# Fitting a nanobody around a tryptophan

A tryptophan on one of the target's helices is the landmark of this binding site, its broad indole ring accompanied by a histidine, a proline and a phenylalanine. The target is a nucleotidyltransferase domain-containing protein from the Terrabacteria group, possibly just one domain of it, and the binder is a 123-residue nanobody. Every structure and binding outcome here is computed, and none is measured.

Target sequence: MISLIDAKTLNADEIAWLQEVYRTILRHIPHARLILYGSTARGSRTPESDYDLIVLTPQPLPPALRDMVRAEIYDIELTHNLVLSILFLDVAEWERLRCWQHPFWHNVSREGIVIE

Starting nanobody: QVQLQESGGGLVQAGGSLRLSCAASERIFSTYYMGWFRQAPGREREFLAQIDWSGGKTYYAESVKDRTTISRDNAKNTVYLEMNNLNADDTGIYFCAALRLNRRGNSRLLDYWGQGTQVTVSS

Predicted complex (target, then binder):
């Protein structure tokens, strides 16, 4: 994974609303991380592509809190005319994917952009 | 819910081969990965091999890939592990496991584990 500052596949508008999404997450989930992956992170995005995001939480996320965070992110989607595909994982789930050497873990580890 | 049962463990002579089977209690869906792990006494559980159930693509831990084969028989709902040229370091409990990552709807990471089968390598 690489940091947002080192990413060359993102324009200024994308960086700005990604940071807005991350700030929204942090208001509710201290120490959460946000990771962009998929075609946008690779630079092979089409106009109809979703932006694929992982919200990585330090602890399992209660469903009510997840739903509230997703609703606030939806407001950002409407404002910027975006389609976000969001996967919530906790650190333990991420570690299980690593232990399995799961292809999803490999792909995100190789191409992911950490939003900070 | 998937239940997994390993068989084929036991005592094996050094230089010999390990052939394990893992039967699943119900049909394995296309989104599953099946895998084999082992745990030696006093050590953490170690990944050995995985297979994508539908596509059959395999991945092996570097330490064992030259002598290990994972395979499946979709009709028998069964996953197999073969490991050759065994030595004492291969002694341990071998676990079959299944993993599903559903990225749609209510996304969930689900894993299921067999009880394990003991393999003991004698000199």
């Amino acid at each position: 994974m690489i940091s947002l500052i080192d990413a060359k596949t993102l324009n200024a508008d994308e960086i700005a609303w990604l940071q807005e999404v991350y700030r929204t997450i942090l208001r509710h989930i201290p120490h959460a991380r946000l990771i962009l992956y998929g075609s946008t992170a690779r630079g092979s995005r089409t106009p109809e592509s979703d932006y694929d995001l992982i919200v990585l939480t330090p602890q399992p996320l209660p469903p009510a809190l997840r739903d509230m965070v997703r609703a606030e992110i939806y407001d950002i989607e409407l404002t910027h005319n975006l389609v976000l595909s969001i996967l919530f994982l906790d650190v333990a789930e991420w570690e299980r994917l690593r232990c399995w050497q799961h292809p999803f873990w490999h792909n995100v580890s190789r191409e992911g952009i950490v939003i900070e | 819910q998937v239940q997994l049962q390993e068989s084929g463990g036991g005592l094996v002579q050094a230089g010999g081969s390990l052939r394990l089977s893992c039967a699943a209690s119900e049909r394995i869906f296309s989104t599953y990965y099946m895998g084999w792990f082992r745990q030696a006494p006093g050590r953490e559980r170690e990944f050995l091999a995985q297979i994508d159930w539908s596509g059959g693509k395999t991945y092996y831990a570097e330490s064992v890939k030259d002598r290990t084969t994972i395979s499946r028989d979709n009709a028998k709902n069964t996953v197999y592990l073969e490991m050759n040229n065994l030595n004492a370091d291969d002694t341990g409990i071998y676990f079959c496991a299944a993993l599903r990552l559903n990225r749609r709807g209510n996304s969930r990471l689900l894993d299921y584990w067999g009880q394990g089968t003991q393999v003991t390598v004698s000199s």

Numbering is sequential along each chain and follows no antibody scheme. The nanobody meets target Trp100 and its neighbours with its framework and all three binding loops, CDR1 to CDR3. Each trial modifies the current lead, the best design so far, and is compared with it. Replacements are always in the binder.

## CDR3 and the Arg96 helix

Trial 1 changes serine 107 to aspartate and aspartate 111 to serine, both in CDR3. Ser107 has no steady contact, while Asp111 forms a salt bridge with target Arg96. What is the expected outcome?

Prediction: Much weaker binding, with no reliable docking arrangement. Serine cannot supply the salt bridge, a plausible cause, although the new charge at 107 may also matter.

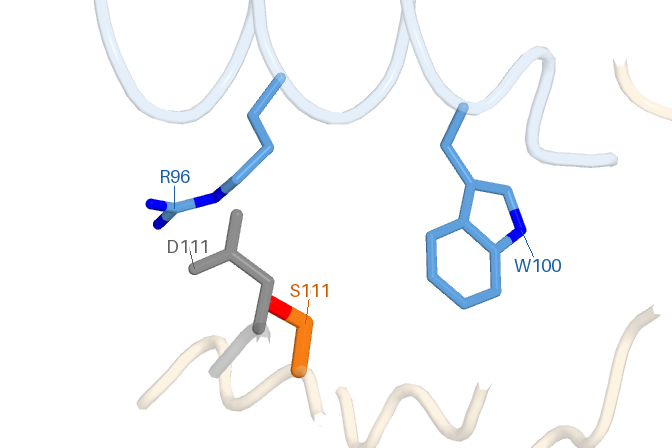
Aspartate 111 to serine near target Arg96 and Trp100, with the old side chain gray, the new one orange and target residues blue. Each close-up shows one of several predicted models, with close polar atoms joined by dashes; the text goes by what most predictions agree on, which may be fewer bonds.

Trial 2 changes leucine 109 to arginine. This CDR3 leucine rests against target Glu93, Arg96 and Leu97. Where does the variant land relative to the current lead?

Prediction: Far below it, without a dependable pose. Arginine could in principle pair with Glu93, but it probably suits Leu97 poorly and brings positive charge near Arg96.

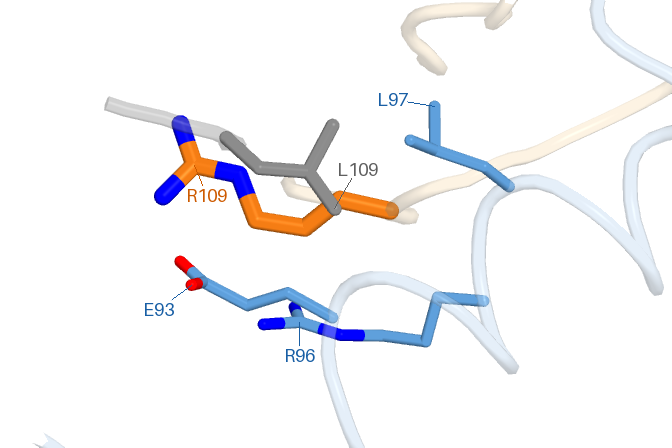
Leucine 109 to arginine, overlaid on the lead's pose, with target Glu93, Arg96 and Leu97.

## Around His102 and Pro103

Trial 3 changes tyrosine 33 to arginine in CDR1, where the ring lies against target His102 and Pro103. In which direction does binding move, if at all?

Prediction: Sharply downward, and the complex becomes uncertain. A flexible, charged chain is likely a poor substitute for a flat face against those two rings.

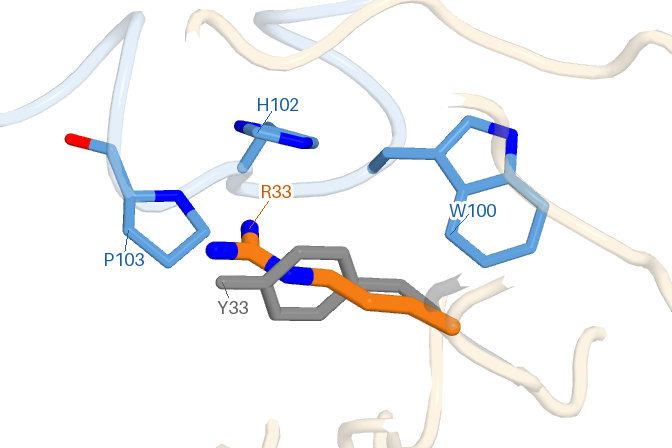
Tyrosine 33 to arginine, overlaid on the lead's pose, with target Trp100, His102 and Pro103.

Trial 4 changes tyrosine 59 to arginine and leucine 99 to proline. Tyr59, in CDR2, touches target Gln101 and His106, while Leu99, in CDR3, touches Trp100 and His102. Briefly, what does this do to binding?

Prediction: It impairs it badly, leaving no trustworthy pose. Either lost packing or proline's restriction of the backbone could be responsible.

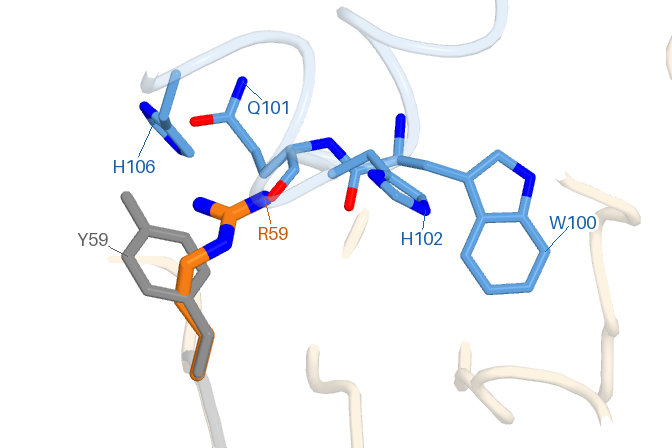
Tyrosine 59 to arginine, overlaid on the lead's pose, with target Trp100, Gln101, His102 and His106.

Trial 5 changes tyrosine 33 to leucine and glutamine 50 to isoleucine. Tyr33 covers target His102 and Pro103, and Gln50, in CDR2, hydrogen bonds to the backbone of target Trp100 and Gln101. Is this a stronger binder than the current lead?

Prediction: No, weaker. Leu33 keeps both neighbours, and Ile50 and binder Trp113 touch target Trp100, but the backbone hydrogen bonds are gone. The added packing may not repay that loss, though the missing ring at 33 could contribute.

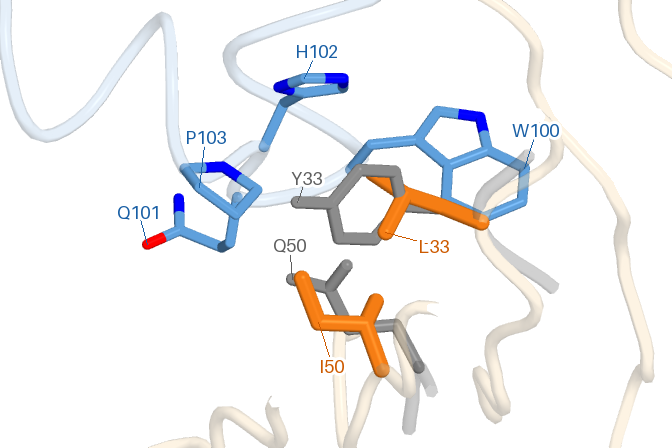
Glutamine 50 to isoleucine and tyrosine 33 to leucine, with target Trp100, Gln101, His102 and Pro103.

## The two flanks of Trp100

Trial 6 changes leucine 109 to phenylalanine and aspartate 111 to alanine. The leucine contacts target Glu93, Arg96 and Leu97, and the aspartate pairs with Arg96. What outcome should we expect?

Prediction: Greatly diminished binding, with no convincing placement. Phenylalanine is hydrophobic but may be too bulky, and alanine gives up the salt bridge. The two effects cannot be separated here.

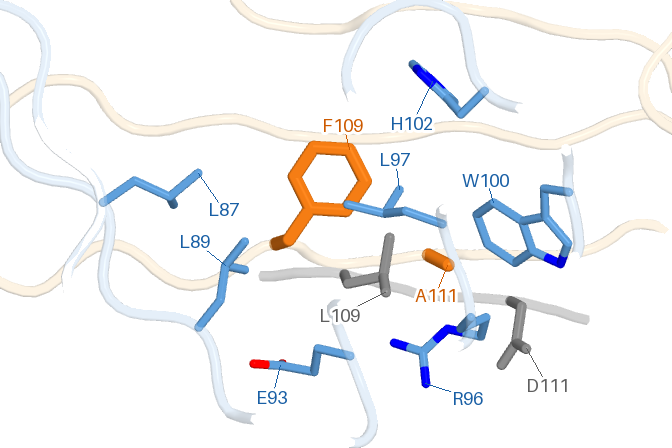
Leucine 109 to phenylalanine and aspartate 111 to alanine, with target residues including Glu93, Arg96, Leu97 and Trp100.

Trial 7 changes tyrosine 33 to phenylalanine, removing the hydroxyl from the ring that meets target His102 and Pro103. How does it compare with the current lead?

Prediction: It lands above it and becomes the current lead. Phe33 keeps both contacts, binder Tyr59 shifts from target Gln101 to Pro103, and binder Arg108 comes near the like-charged target Arg66. These shifts do not clearly explain the gain, but the patch may prefer a wholly nonpolar ring.

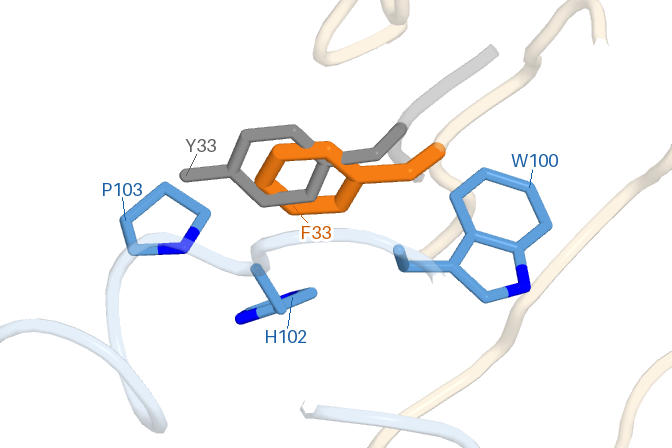
Tyrosine 33 to phenylalanine, with target Trp100, His102 and Pro103.

Trial 8 changes tyrosine 59 to lysine and serine 107 to threonine. Tyr59 now leans on target Pro103, and Ser107 has no regular partner. Which way does binding go?

Prediction: Steeply downward, with no settled pose. As in trial 4, a positive chain displaces the ring at 59, which suggests the ring matters, but both trials include a second replacement.

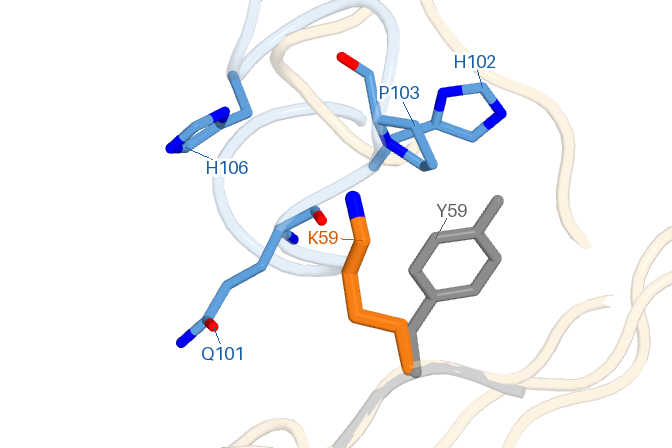
Tyrosine 59 to lysine, overlaid on the lead's pose, with target Gln101, His102, Pro103 and His106.

## Along CDR3

Trial 9 changes asparagine 106 to glycine and aspartate 111 to serine. In the current lead, Asn106 touches and hydrogen bonds to target Arg66, and Asp111 pairs with Arg96. In short, what happens to binding?

Prediction: It suffers greatly, and no reliable complex emerges. Two target arginines lose their polar partners at once, and either loss could be the cause.

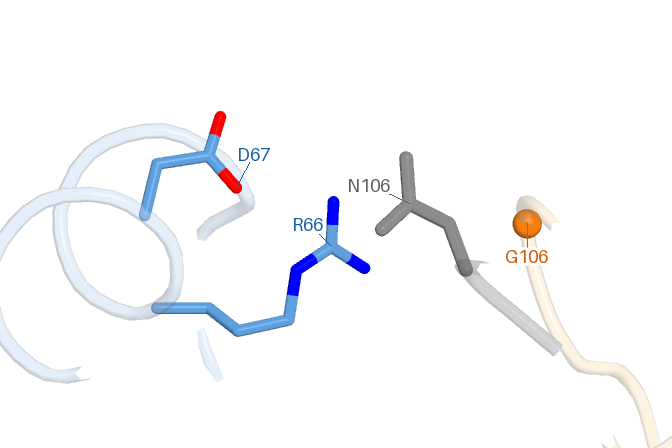
Asparagine 106 to glycine, with target Arg66 and Asp67.

Trial 10 changes leucine 101 to glutamate, at a position that sits against target Phe104. Does this variant bind more strongly?

Prediction: No, more weakly. Glu101 hydrogen bonds to target His102 in place of the Phe104 contact. Binder Phe33 reaches Trp100 and Tyr59 trades Pro103 for a hydrogen bond to His106, while Gln50 loses packing with Trp100 and Leu99 with His102. Covering Phe104 with a nonpolar group seems worth more than the new bonds.

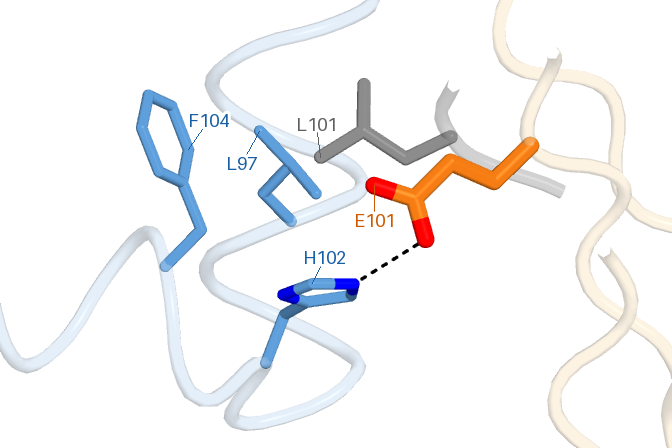
Leucine 101 to glutamate, with target Leu97, His102 and Phe104.

Trial 11 changes serine 107 to glycine and aspartate 111 to glutamate. The serine has no lasting contact, and the aspartate bridges to target Arg96. What is the likely result?

Prediction: Improved binding, and both replacements join the current lead. Glu111 keeps the salt bridge and adds a hydrogen bond to target Trp100, while Gly107 grazes Leu87, Phe88, Leu89 and Glu93. Binder Tyr59 moves from Pro103 back to Gln101, Gln50 loses its bond to the Trp100 backbone, and Leu99 leaves His102. The longer acid's reach may help, as may glycine's flexibility, but neither is tested alone.

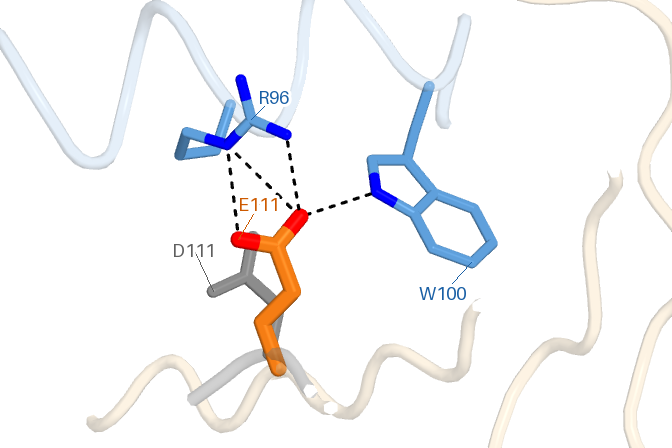
Aspartate 111 to glutamate, with target Arg96 and Trp100.

Trial 12 changes arginine 103 to tyrosine and leucine 109 to histidine. Arg103 lies against target Phe104, and Leu109 against Glu93, Arg96 and Leu97. Where does this variant stand?

Prediction: Far below the current lead, with its position unresolved. A polar ring may fit poorly at 109, though the tyrosine could share the blame.

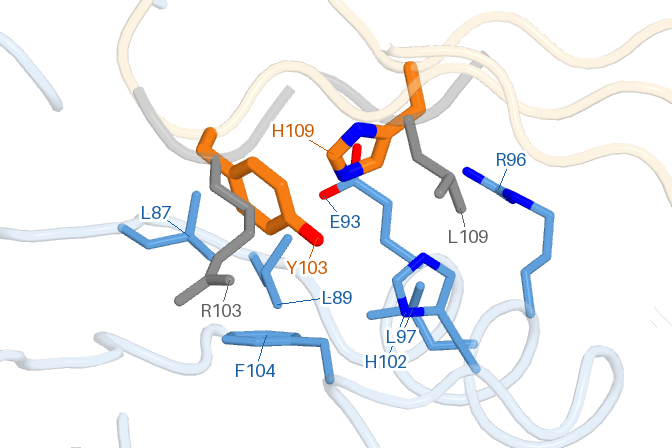
Leucine 109 to histidine and arginine 103 to tyrosine, with target residues including Glu93, Arg96, Leu97 and Phe104.

Trial 13 changes leucine 99 to phenylalanine. This leucine now contacts target Trp100. In which direction does binding shift?

Prediction: Strongly downward, even though Phe99 touches target Leu97 and His102 as well as Trp100. The contacts do not explain the drop. Perhaps the larger ring crowds a space that leucine already fills.

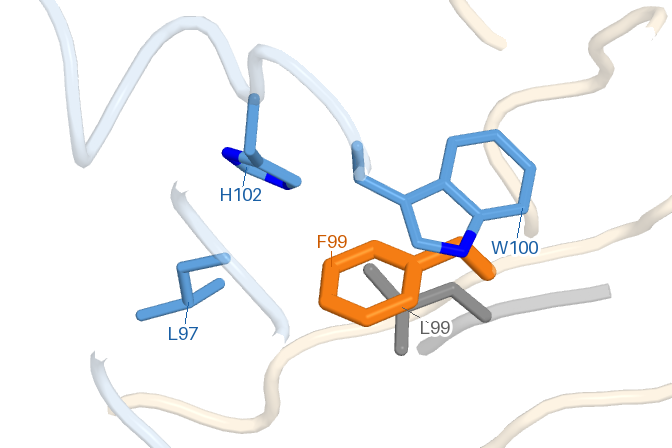
Leucine 99 to phenylalanine, with target Leu97, Trp100 and His102.

Trial 14 changes alanine 97 to tyrosine and leucine 109 to lysine. Ala97 is tucked against target Trp100, and Leu109 meets Glu93, Arg96 and Leu97. Briefly, what is the effect?

Prediction: Binding is severely impaired, with no credible pose. Tyrosine may overfill alanine's space, and lysine puts a positive charge at 109, as arginine does in trial 2.

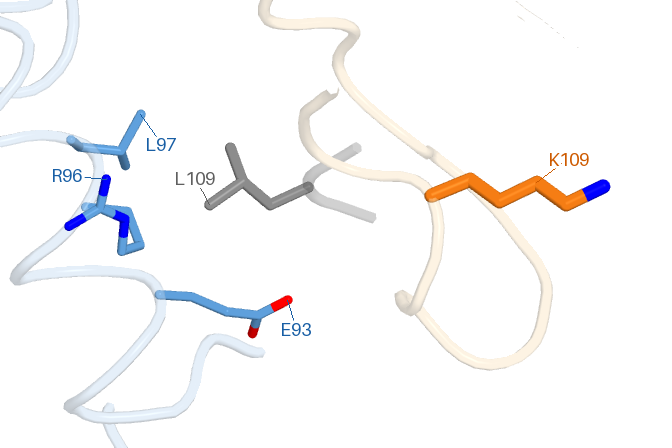
Leucine 109 to lysine, overlaid on the lead's pose, with target Glu93, Arg96 and Leu97.

## The rim around Trp100

Trial 15 changes phenylalanine 33 to glutamate and alanine 97 to tyrosine. Both now touch target Trp100, and Phe33 also covers His102 and Pro103. Is the variant stronger than the current lead?

Prediction: No, far weaker, and it finds no dependable placement. Charge on a ring-rich surface and bulk beside Trp100 are both plausible causes.

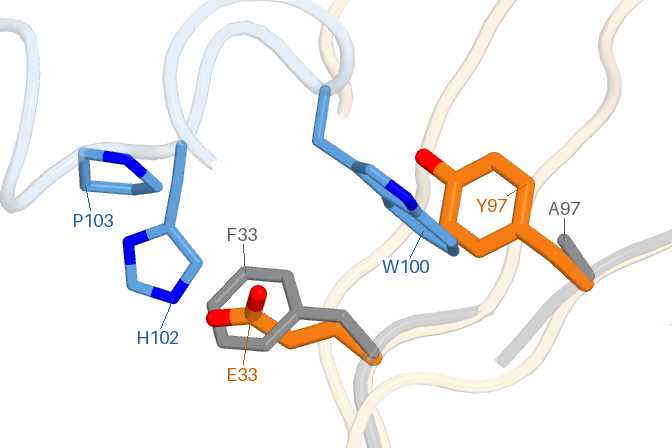
Phenylalanine 33 to glutamate and alanine 97 to tyrosine, overlaid on the lead's pose, with target Trp100, His102 and Pro103.

Trial 16 changes glycine 35 to tryptophan and arginine 103 to phenylalanine. Gly35, in CDR1, just brushes target Trp100, while Arg103 rests on Phe104. What is the expected outcome?

Prediction: Much poorer binding, with an uncertain complex. A second indole may take up the room that target Trp100 needs, but the replacement at 103 cannot be ruled out.

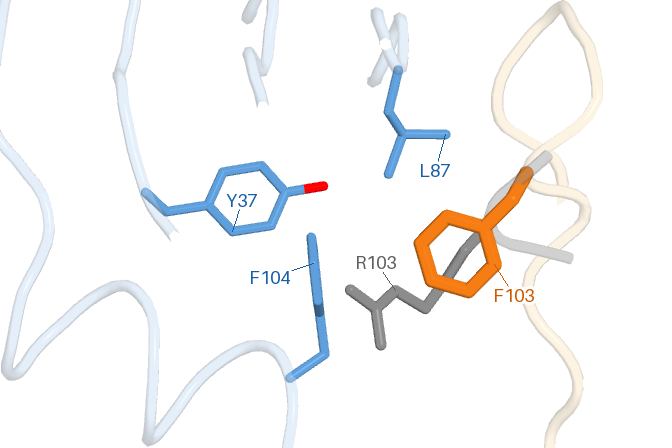
Arginine 103 to phenylalanine, with target Tyr37, Leu87 and Phe104.

Trial 17 changes isoleucine 28 to leucine and glutamine 50 to histidine. Ile28, in CDR1, has no steady partner. Gln50 touches target Trp100 and hydrogen bonds to the Gln101 backbone. Where does the variant land?

Prediction: Above the current lead, which it replaces, with both changes kept. His50 lies against Trp100 and hydrogen bonds to its backbone, while Leu28 makes no steady contact either. A ring that can also hydrogen bond is the likelier explanation, although this trial does not isolate it.

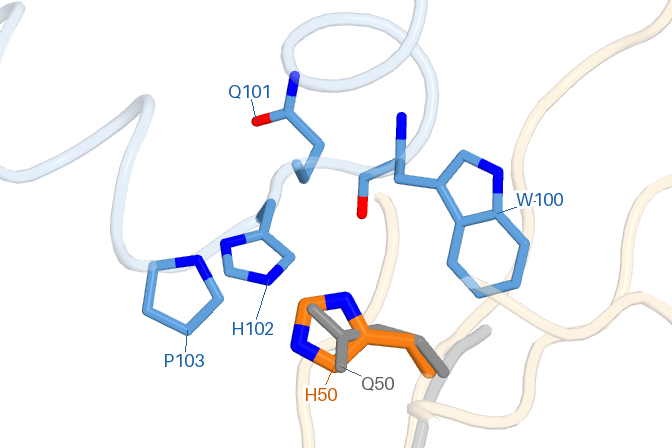
Glutamine 50 to histidine, with target Trp100, Gln101, His102 and Pro103.

Trial 18 changes tyrosine 59 to threonine and leucine 99 to phenylalanine. Tyr59 now touches and hydrogen bonds to target Gln101 and His106, and Leu99 contacts Trp100. Which way does binding move?

Prediction: Far downward. Thr59 only skims Gln101, and Phe99 again meets Leu97, Trp100 and His102. Binder Phe33 loses Trp100, while His50 moves its backbone bond to Gln101 and gains Pro103. Phe99 alone is costly in trial 13, so threonine's share is unclear.

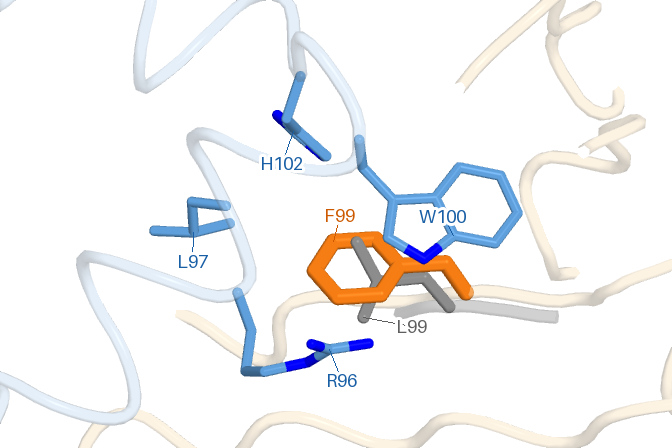
Leucine 99 to phenylalanine, with target Arg96, Leu97, Trp100 and His102.

## The whole interface

The best design comes from trial 17 and carries Leu28, Phe33, His50, Gly107 and Glu111. It is predicted to bind far better than the starting nanobody, with a confidently modelled interface.

Final sequence: QVQLQESGGGLVQAGGSLRLSCAASERLFSTYFMGWFRQAPGREREFLAHIDWSGGKTYYAESVKDRTTISRDNAKNTVYLEMNNLNADDTGIYFCAALRLNRRGNGRLLEYWGQGTQVTVSS

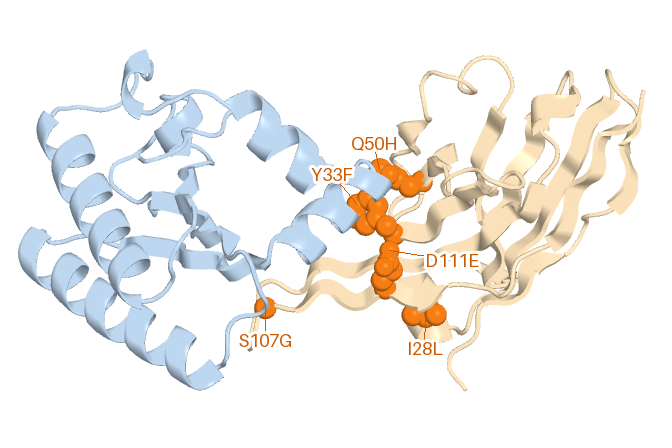
The final complex, with the target pale blue, the binder pale orange and side chains that differ from the start as orange spheres.

The predictions favor a close-fitting, largely nonpolar cradle for target Trp100. Binder Phe33, His50, Ala97 and Leu99 line it, together with the untested framework residues Phe37 and Phe47. Position 33 does best with a nonpolar aromatic ring against target His102 and Pro103, and position 99 with leucine. Positions 35 and 97 probably need to stay small. Nearby, the models favor Leu101 over target Phe104 and Leu109 against the Glu93, Arg96 and Leu97 patch.

Around that core, the predictions favor polar partners: a hydrogen bonder at 50 for the target backbone, tyrosine at 59 for Gln101 and His106, and an acid at 111 for Arg96, with glutamate also reaching Trp100. Binder Asn106 pairs with target Arg66, and Arg103 rests on Leu87 and Phe104. Evidence for these positions comes only from paired replacements, so it is less certain.

The modelled outcomes argue against arginine at 33 or 109, glutamate at 101 and phenylalanine at 99, and more tentatively against removing the acid at 111 or adding bulk beside Trp100. What they favor are modest adjustments that preserve the existing packing and polar anchors.